The target is the bacterial large ribosomal subunit protein bL9.

Target sequence: MKIILRQDVPNLGSAGEIVSVKPGYARNYLLPRGFAYEATEANLRQLEEEKRRAEQRARRAYLEARRRAAALEGISLTFKVRAGEESKLFGSITAADIADRLNEQGLDFQVDRRDVMLEEPIKSLGVYSVPIDLHSEVRPEIKVWVIKEE

Starting minibinder sequence: SEAARAFLKEFKELVKHMTLRQAKEDLEALRILIRQHEEAKRETHSRRMRREFAEKIEMLKEAVKQLKRGVREKERDFRRHGGHNQ

Modelled complex:
């Protein structure tokens, strides 16, 4: 009897694995306790379809991330800020500030502050390359200019 | 340094992909940054800080040279192609 495991079962397999067992073991233990369900043709087709849809979603997410990266290519943000001695800001520029400014560029998508890969707030005048995390394999960099307000 | 060399290498590649308008805007930002770092260098009492500002100013001036070359190249392309890439 073929079954699909709903959870890890020691010495049998992992969750989502298809295994063959003696019918009595399945009927008297695995199925009644909810540890597995039957690997019927209908259930196997459903599982395969779910896997296929998941793969399609992952590919679409990657291609969308690449499209968004192209829209970010060459973007340069300029922050005019108050600064004191030795090029130090009185405040800082945060990942949230950068995300907000990016979202003002007329993009057809929104950048979340959590996707702005800034290890610490910017506290000095300068130019900075800041990665934007769009996908595990897609992290375009933008330029951030921080200049003193006249 | 090593950080300045890495920045300039990456910046050179970015200049190739900029529009003419973007390149002109970045050139203005570079000039402002250089002026502001020169002011900070004059104001500091620390010999170490003065040297650090001098190194940063030198890096920024080299970036200006790279960007000026890029602007000239983009202006030549603009004239040849009828002004589509601003």
């Amino acid at each position: 009897m073929k079954i699909i495991l709903r959870q890890d079962v020691p010495n049998l397999g992992s969750a989502g694995e298809i295994v063959s067992v003696k019918p009595g073991y399945a009927r008297n233990y695995l199925l009644p306790r909810g540890f597995a369900y039957e690997a019927t043709e209908a259930n196997l087709r459903q599982l395969e379809e779910e896997k296929r849809r998941a793969e399609q979603r992952a590919r679409r997410a990657y291609l969308e991330a690449r499209r968004r990266a192209a829209a970010l290519e060459g973007i340069s943000l300029t922050f005019k800020v108050r600064a004191g001695e030795e090029s130090k800001l009185f405040g800082s520029i945060t990942a949230a500030d950068i995300a907000d400014r990016l979202n003002e560029q007329g993009l057809d998508f929104q950048v979340d502050r959590r996707d702005v890969m800034l290890e610490e707030p910017i506290k000095s005048l300068g130019v900075y390359s800041v990665p934007i995390d769009l996908h595990s394999e897609v992290r375009p960099e933008i330029k951030v200019w921080v200049i003193k307000e006249e | 340094s090593e950080a300045a060399r890495a920045f300039l290498k990456e910046f050179k590649e970015l200049v190739k992909h900029m529009t003419l308008r973007q390149a002109k805007e970045d050139l203005e930002a570079l000039r402002i940054l250089i002026r502001q770092h020169e002011e900070a260098k004059r104001e500091t009492h620390s010999r170490r800080m003065r040297r650090e500002f001098a190194e940063k100013i030198e890096m920024l001036k080299e970036a200006v040279k790279q960007l000026k070359r890029g602007v000239r190249e983009k202006e030549r392309d603009f004239r040849r192609h009828g002004g589509h890439n601003q």

All structures and effects described here are computed predictions, and none has been checked by experiment.

## Round 1: L33T

Next to the starting design, which serves as the first template, the L33T variant is predicted to bind far worse. Leu33, on binder helix 2, rests against target Leu125, Gly126, Trp145 and Ile147. The variant cannot be placed reliably on the target, but the shorter, more polar threonine presumably covers this hydrophobic patch poorly.

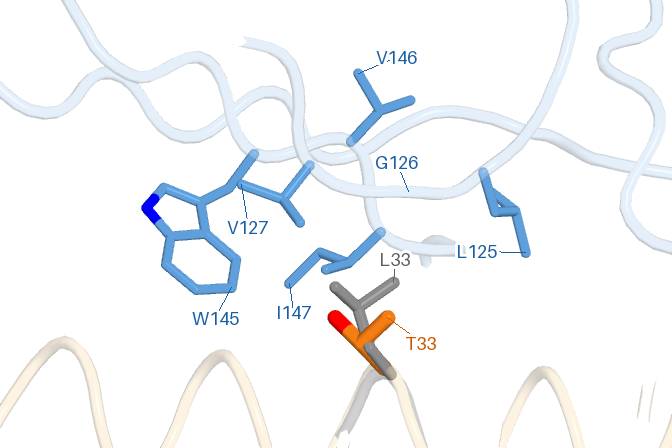
L33T overlaid on the template's pose, with the old side chain gray, the new one orange and target residues, including Leu125, Trp145 and Ile147, blue. The close-ups each come from a single predicted structure, whose polar contacts are dashed; the text goes by what most predictions agree on, which may be fewer bonds.

## Round 2: D26V and Q36L

Once D26V and Q36L are made, binding is expected to fall sharply relative to the template. On helix 2, Asp26 hydrogen-bonds to target Ser76, forms a salt bridge with Lys143 and touches Trp145, while binder Gln36 hydrogen-bonds to target Glu150 and the Lys148 backbone. Neither aliphatic replacement can supply these polar interactions, although their separate costs are unknown.

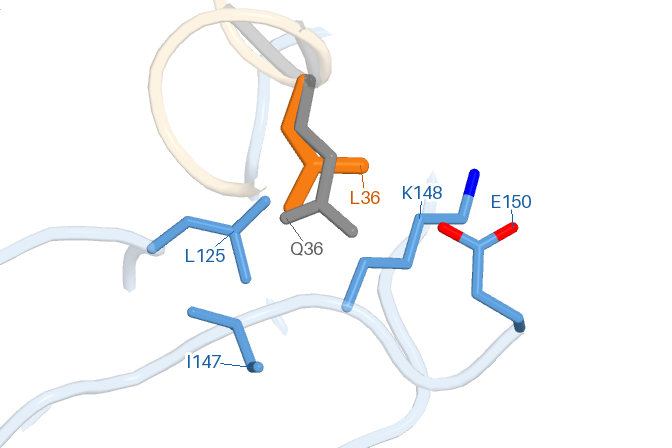
Q36L overlaid on the template's pose, near target Lys148 and Glu150.

## Round 3: L30F

When L30F is introduced, the modelled complex is much weaker. Leu30 of helix 2 lies against target Trp145. Phenylalanine is also hydrophobic, so the likely difficulty is a ring too bulky for the space.

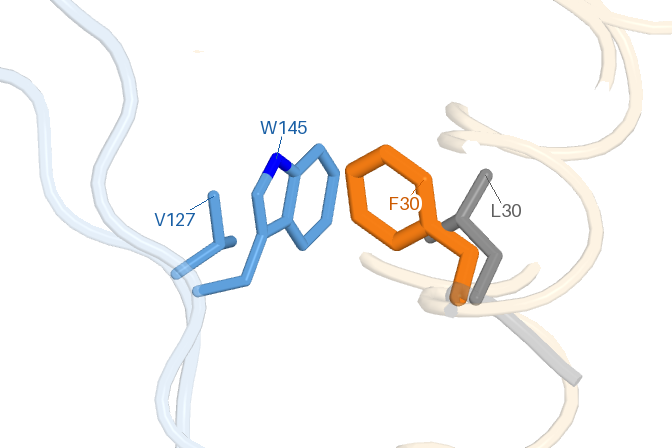
L30F beside target Val127 and Trp145.

## Round 4: Q36Y

With Q36Y installed, the binder is predicted to be far inferior to the template. Tyrosine can form hydrogen bonds, but its rigid ring probably cannot present the hydroxyl where the glutamine amide meets the backbone of target Lys148.

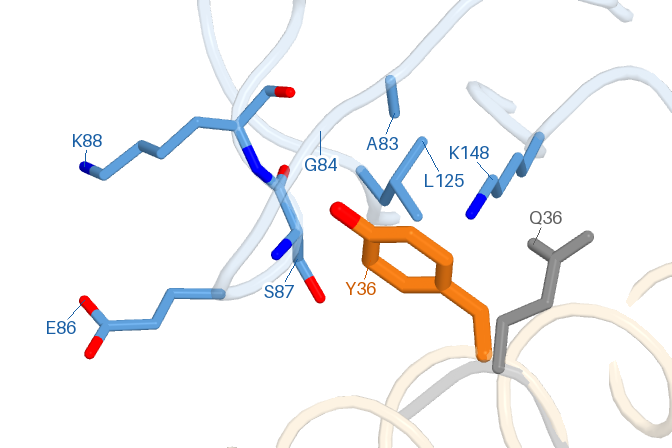
Q36Y overlaid on the template's pose, near target Glu86, Leu125 and Lys148.

## Round 5: F7D

For the F7D variant, predicted binding deteriorates. Phe7 of helix 1 covers target Val127, and a short, charged aspartate is presumably a poor partner for that nonpolar side chain.

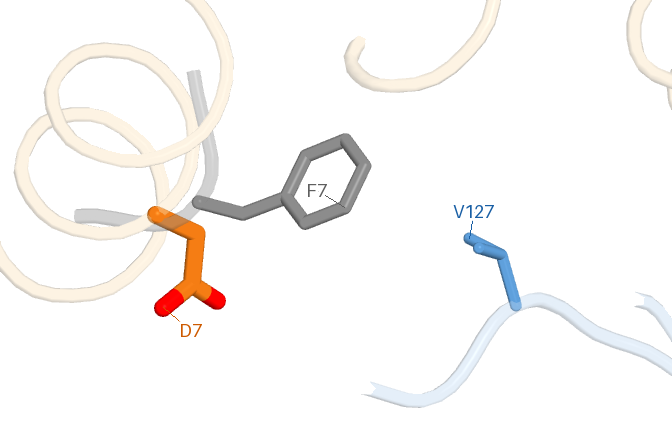
F7D beside target Val127.

## Round 6: L33I and M49Y

Next to the template, the variant with L33I and M49Y is computed to bind far worse. Met49 of helix 3 only grazes target Glu86, whereas binder Leu33 sits within the hydrophobic patch. Isoleucine branches closer to the backbone and may fit that patch badly, but a penalty from the tyrosine cannot be excluded.

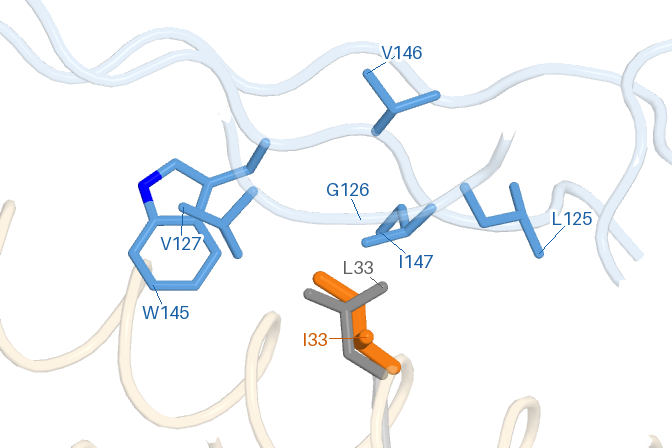
L33I among target Leu125, Gly126, Trp145 and Ile147.

## Round 7: E38K and N85H

Once E38K and N85H are made, binding is expected to stay about level. Neither position, on helix 2 and the C-terminal tail respectively, has lasting contact with the target before or after mutation. Elsewhere, binder Gln22 gains a hydrogen bond to the backbone of target Gly74, and binder Gln36 loses its bond to target Glu150. The mutations are not retained.

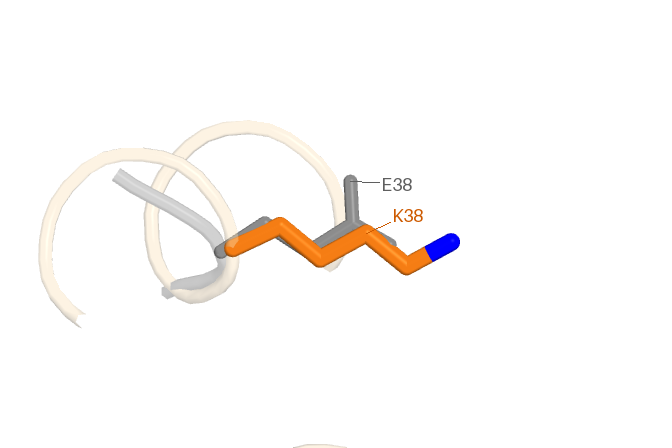
E38K, with no target residue near enough to be drawn.

## Round 8: D26I and K56L

When D26I and K56L are introduced, the predicted complex is much weaker. Isoleucine cannot reproduce the bonds from Asp26 to target Ser76 and Lys143, which is a plausible cause. Lys56 of helix 3 merely brushes target Leu125, yet its replacement may also contribute.

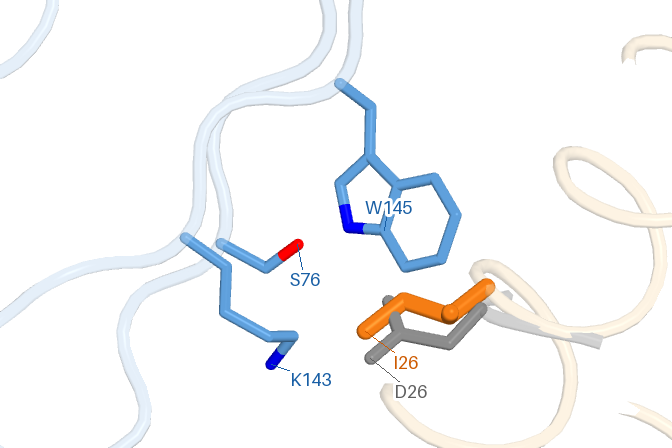
D26I overlaid on the template's pose, near target Ser76, Lys143 and Trp145.

## Round 9: K56V

With K56V installed alone, the design is expected to be an inferior binder. The marginal contact between Lys56 and target Leu125 does not explain this. One possibility is that valine, which is less suited to helices than lysine, unsettles helix 3.

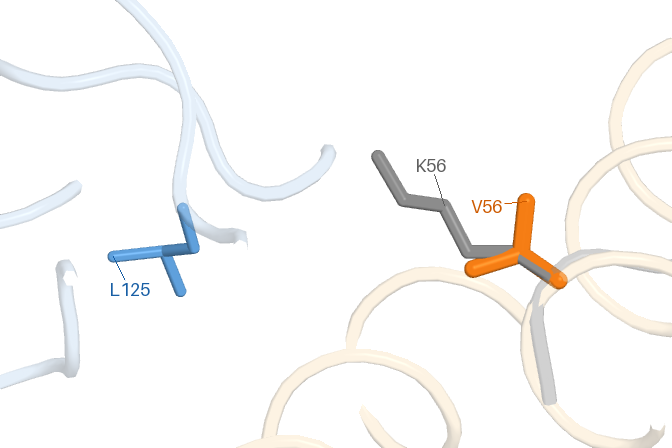
K56V overlaid on the template's pose, near target Leu125.

## Round 10: F53R

For the F53R variant, modelled binding deteriorates greatly. Phe53 of helix 3 leans on Glu86 in a target loop. Arginine could in principle pair with that glutamate, but no dependable binding geometry emerges, suggesting that the ring's packing matters more than a complementary charge.

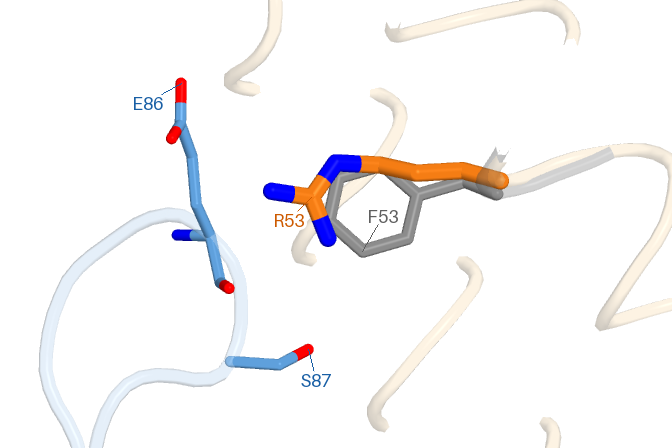
F53R overlaid on the template's pose, near target Glu86 and Ser87.

## Round 11: L60R

Next to the template, the L60R variant is predicted to bind far worse. Leu60 of helix 3 makes only glancing contact with target Val127, too little to account for the loss. Arginine may instead force a long, charged side chain into nonpolar surroundings.

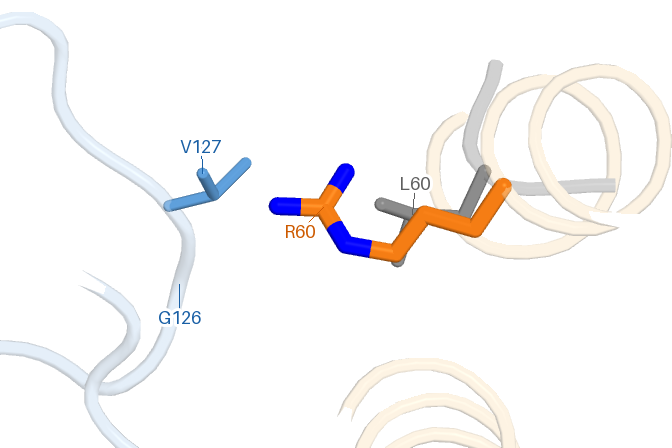
L60R beside target Gly126 and Val127.

## Round 12: D26F and H37T

Once D26F and H37T are made, binding is expected to decrease steeply. Phenylalanine removes the carboxylate that engages target Ser76 and Lys143, while threonine shortens a helix 2 side chain that rests on target Leu125. Either change, or both, could be responsible.

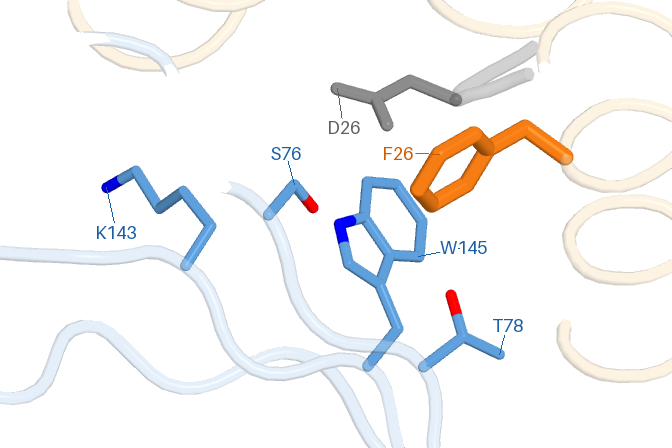
D26F among target Ser76, Thr78, Lys143 and Trp145.

## Round 13: Q36M

When Q36M is introduced, the computed complex is much weaker. Methionine is close to glutamine in size but lacks its amide. Together with the tyrosine and leucine variants, this suggests that position 36 depends on well-placed hydrogen bonding, such as that to the backbone of target Lys148.

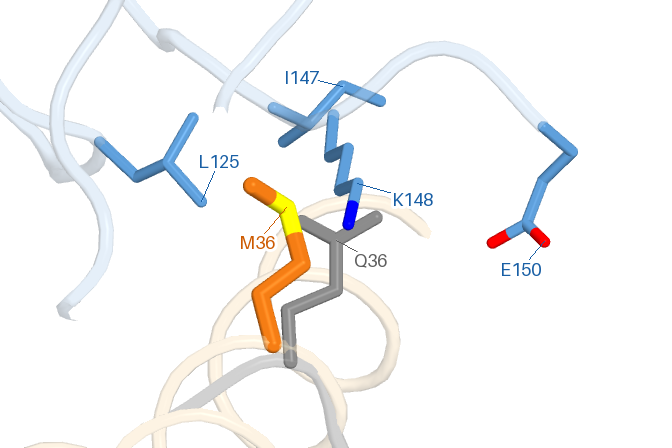
Q36M overlaid on the template's pose, near target Ile147, Lys148 and Glu150.

## Round 14: D26N and A29G

With D26N and A29G installed, the binder is predicted to be inferior, so the starting design remains the template. Asparagine cannot form the salt bridge to target Lys143 but can still hydrogen-bond, perhaps explaining a milder loss than in variants with hydrophobic residues here. Glycine removes the Ala29 methyl group that touches target Trp145 and may also loosen helix 2.

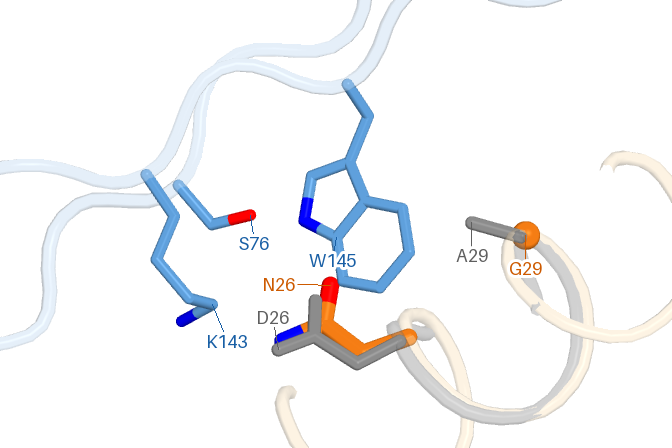
D26N and A29G overlaid on the template's pose, near target Ser76, Lys143 and Trp145.

## Round 15: L14A

For the L14A variant, predicted binding improves greatly, and it becomes the template. Leu14 of helix 1 presses on target Lys143, whereas alanine scarcely reaches it. Reduced contact does not itself explain a gain, but the leucine may crowd the lysine or hinder the helix from settling against the target.

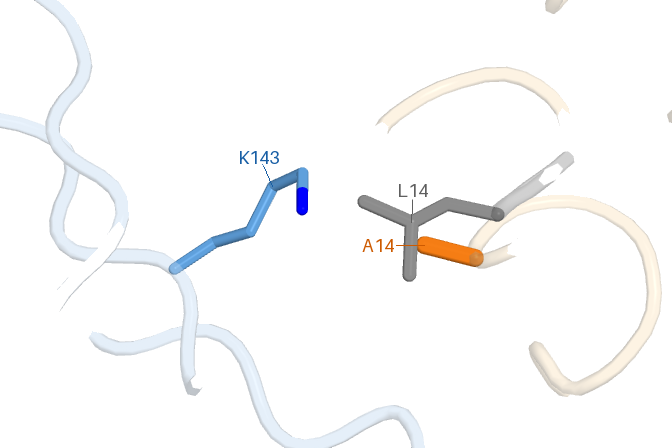
L14A beside target Lys143.

## Round 16: L30A and T44E

Next to the L14A template, the variant adding L30A and T44E is predicted to bind far better, and both mutations are carried forward. Ala30 keeps the contact with target Trp145, which binder Leu60 now also reaches. Binder Met18 gains contact with target Gly74, while binder His17 loses a hydrogen bond to target Glu73.

In the loop after helix 2, T44E exchanges a hydrogen bond to target Glu86 for a seemingly unfavorable approach of like charges. Closer seating around the smaller Ala30 is therefore the more plausible explanation, and it agrees with the L30F result, although neither mutation is tested alone.

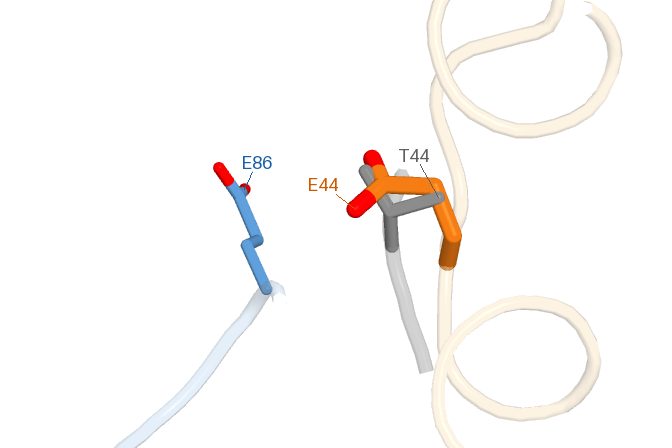
T44E beside target Glu86.

## Round 17: E10S

Once E10S is added, binding is expected to stay about level with the template. Glu10 of helix 1 lies near the similarly charged target Glu141. Serine hydrogen-bonds to target Glu141 and Lys143, and binder Ala14 now rests against that lysine. These apparently favorable changes bring no clear predicted benefit, and the mutation is not kept.

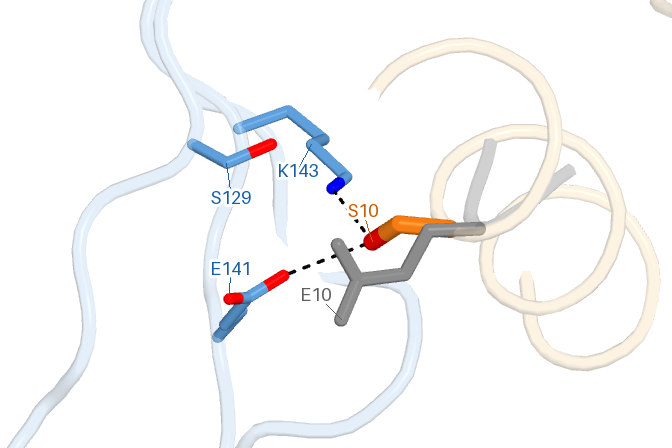
E10S among target Ser129, Glu141 and Lys143.

## The resulting design

The best design overall carries L14A, L30A and T44E. It is predicted to bind far better than the starting design, through a confidently modelled interface.

Final sequence: SEAARAFLKEFKEAVKHMTLRQAKEDLEAARILIRQHEEAKREEHSRRMRREFAEKIEMLKEAVKQLKRGVREKERDFRRHGGHNQ

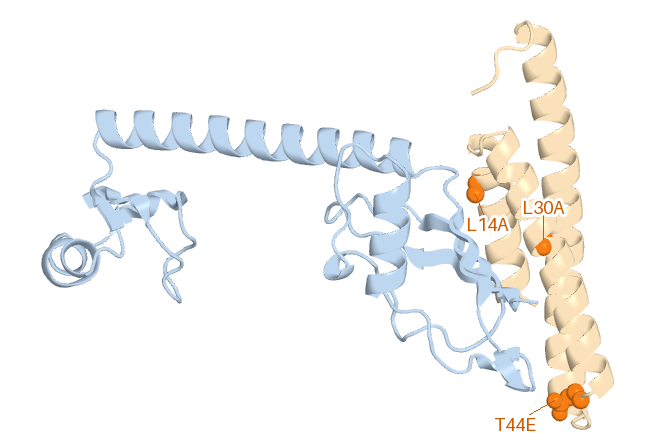
The whole final complex, with the target pale blue, the binder pale orange and the side chains changed by L14A, L30A and T44E as orange spheres.

The predictions favor a binder that lays helix 2 across the target's strands around Trp145 and Ile147. Leucine suits the center of this contact at binder position 33, flanked by Ala29, Ile32 and His37. On either side, the models prefer polar anchors: aspartate at 26, which in the final complex hydrogen-bonds to target Ser76 and Trp145, and glutamine at 36, which bonds to the backbone of target Lys148. The neighboring helices add nonpolar packing through Phe7, Phe11, Phe53 and Leu60.

Small side chains are favored at position 14, facing target Lys143, and probably at position 30, facing target Trp145. The changes to avoid are added bulk at 30, threonine at 33, valine at 56, charged replacements like those tried at 7, 53 and 60, and hydrophobic substitutes for Gln36 or, on the evidence of paired mutations, Asp26.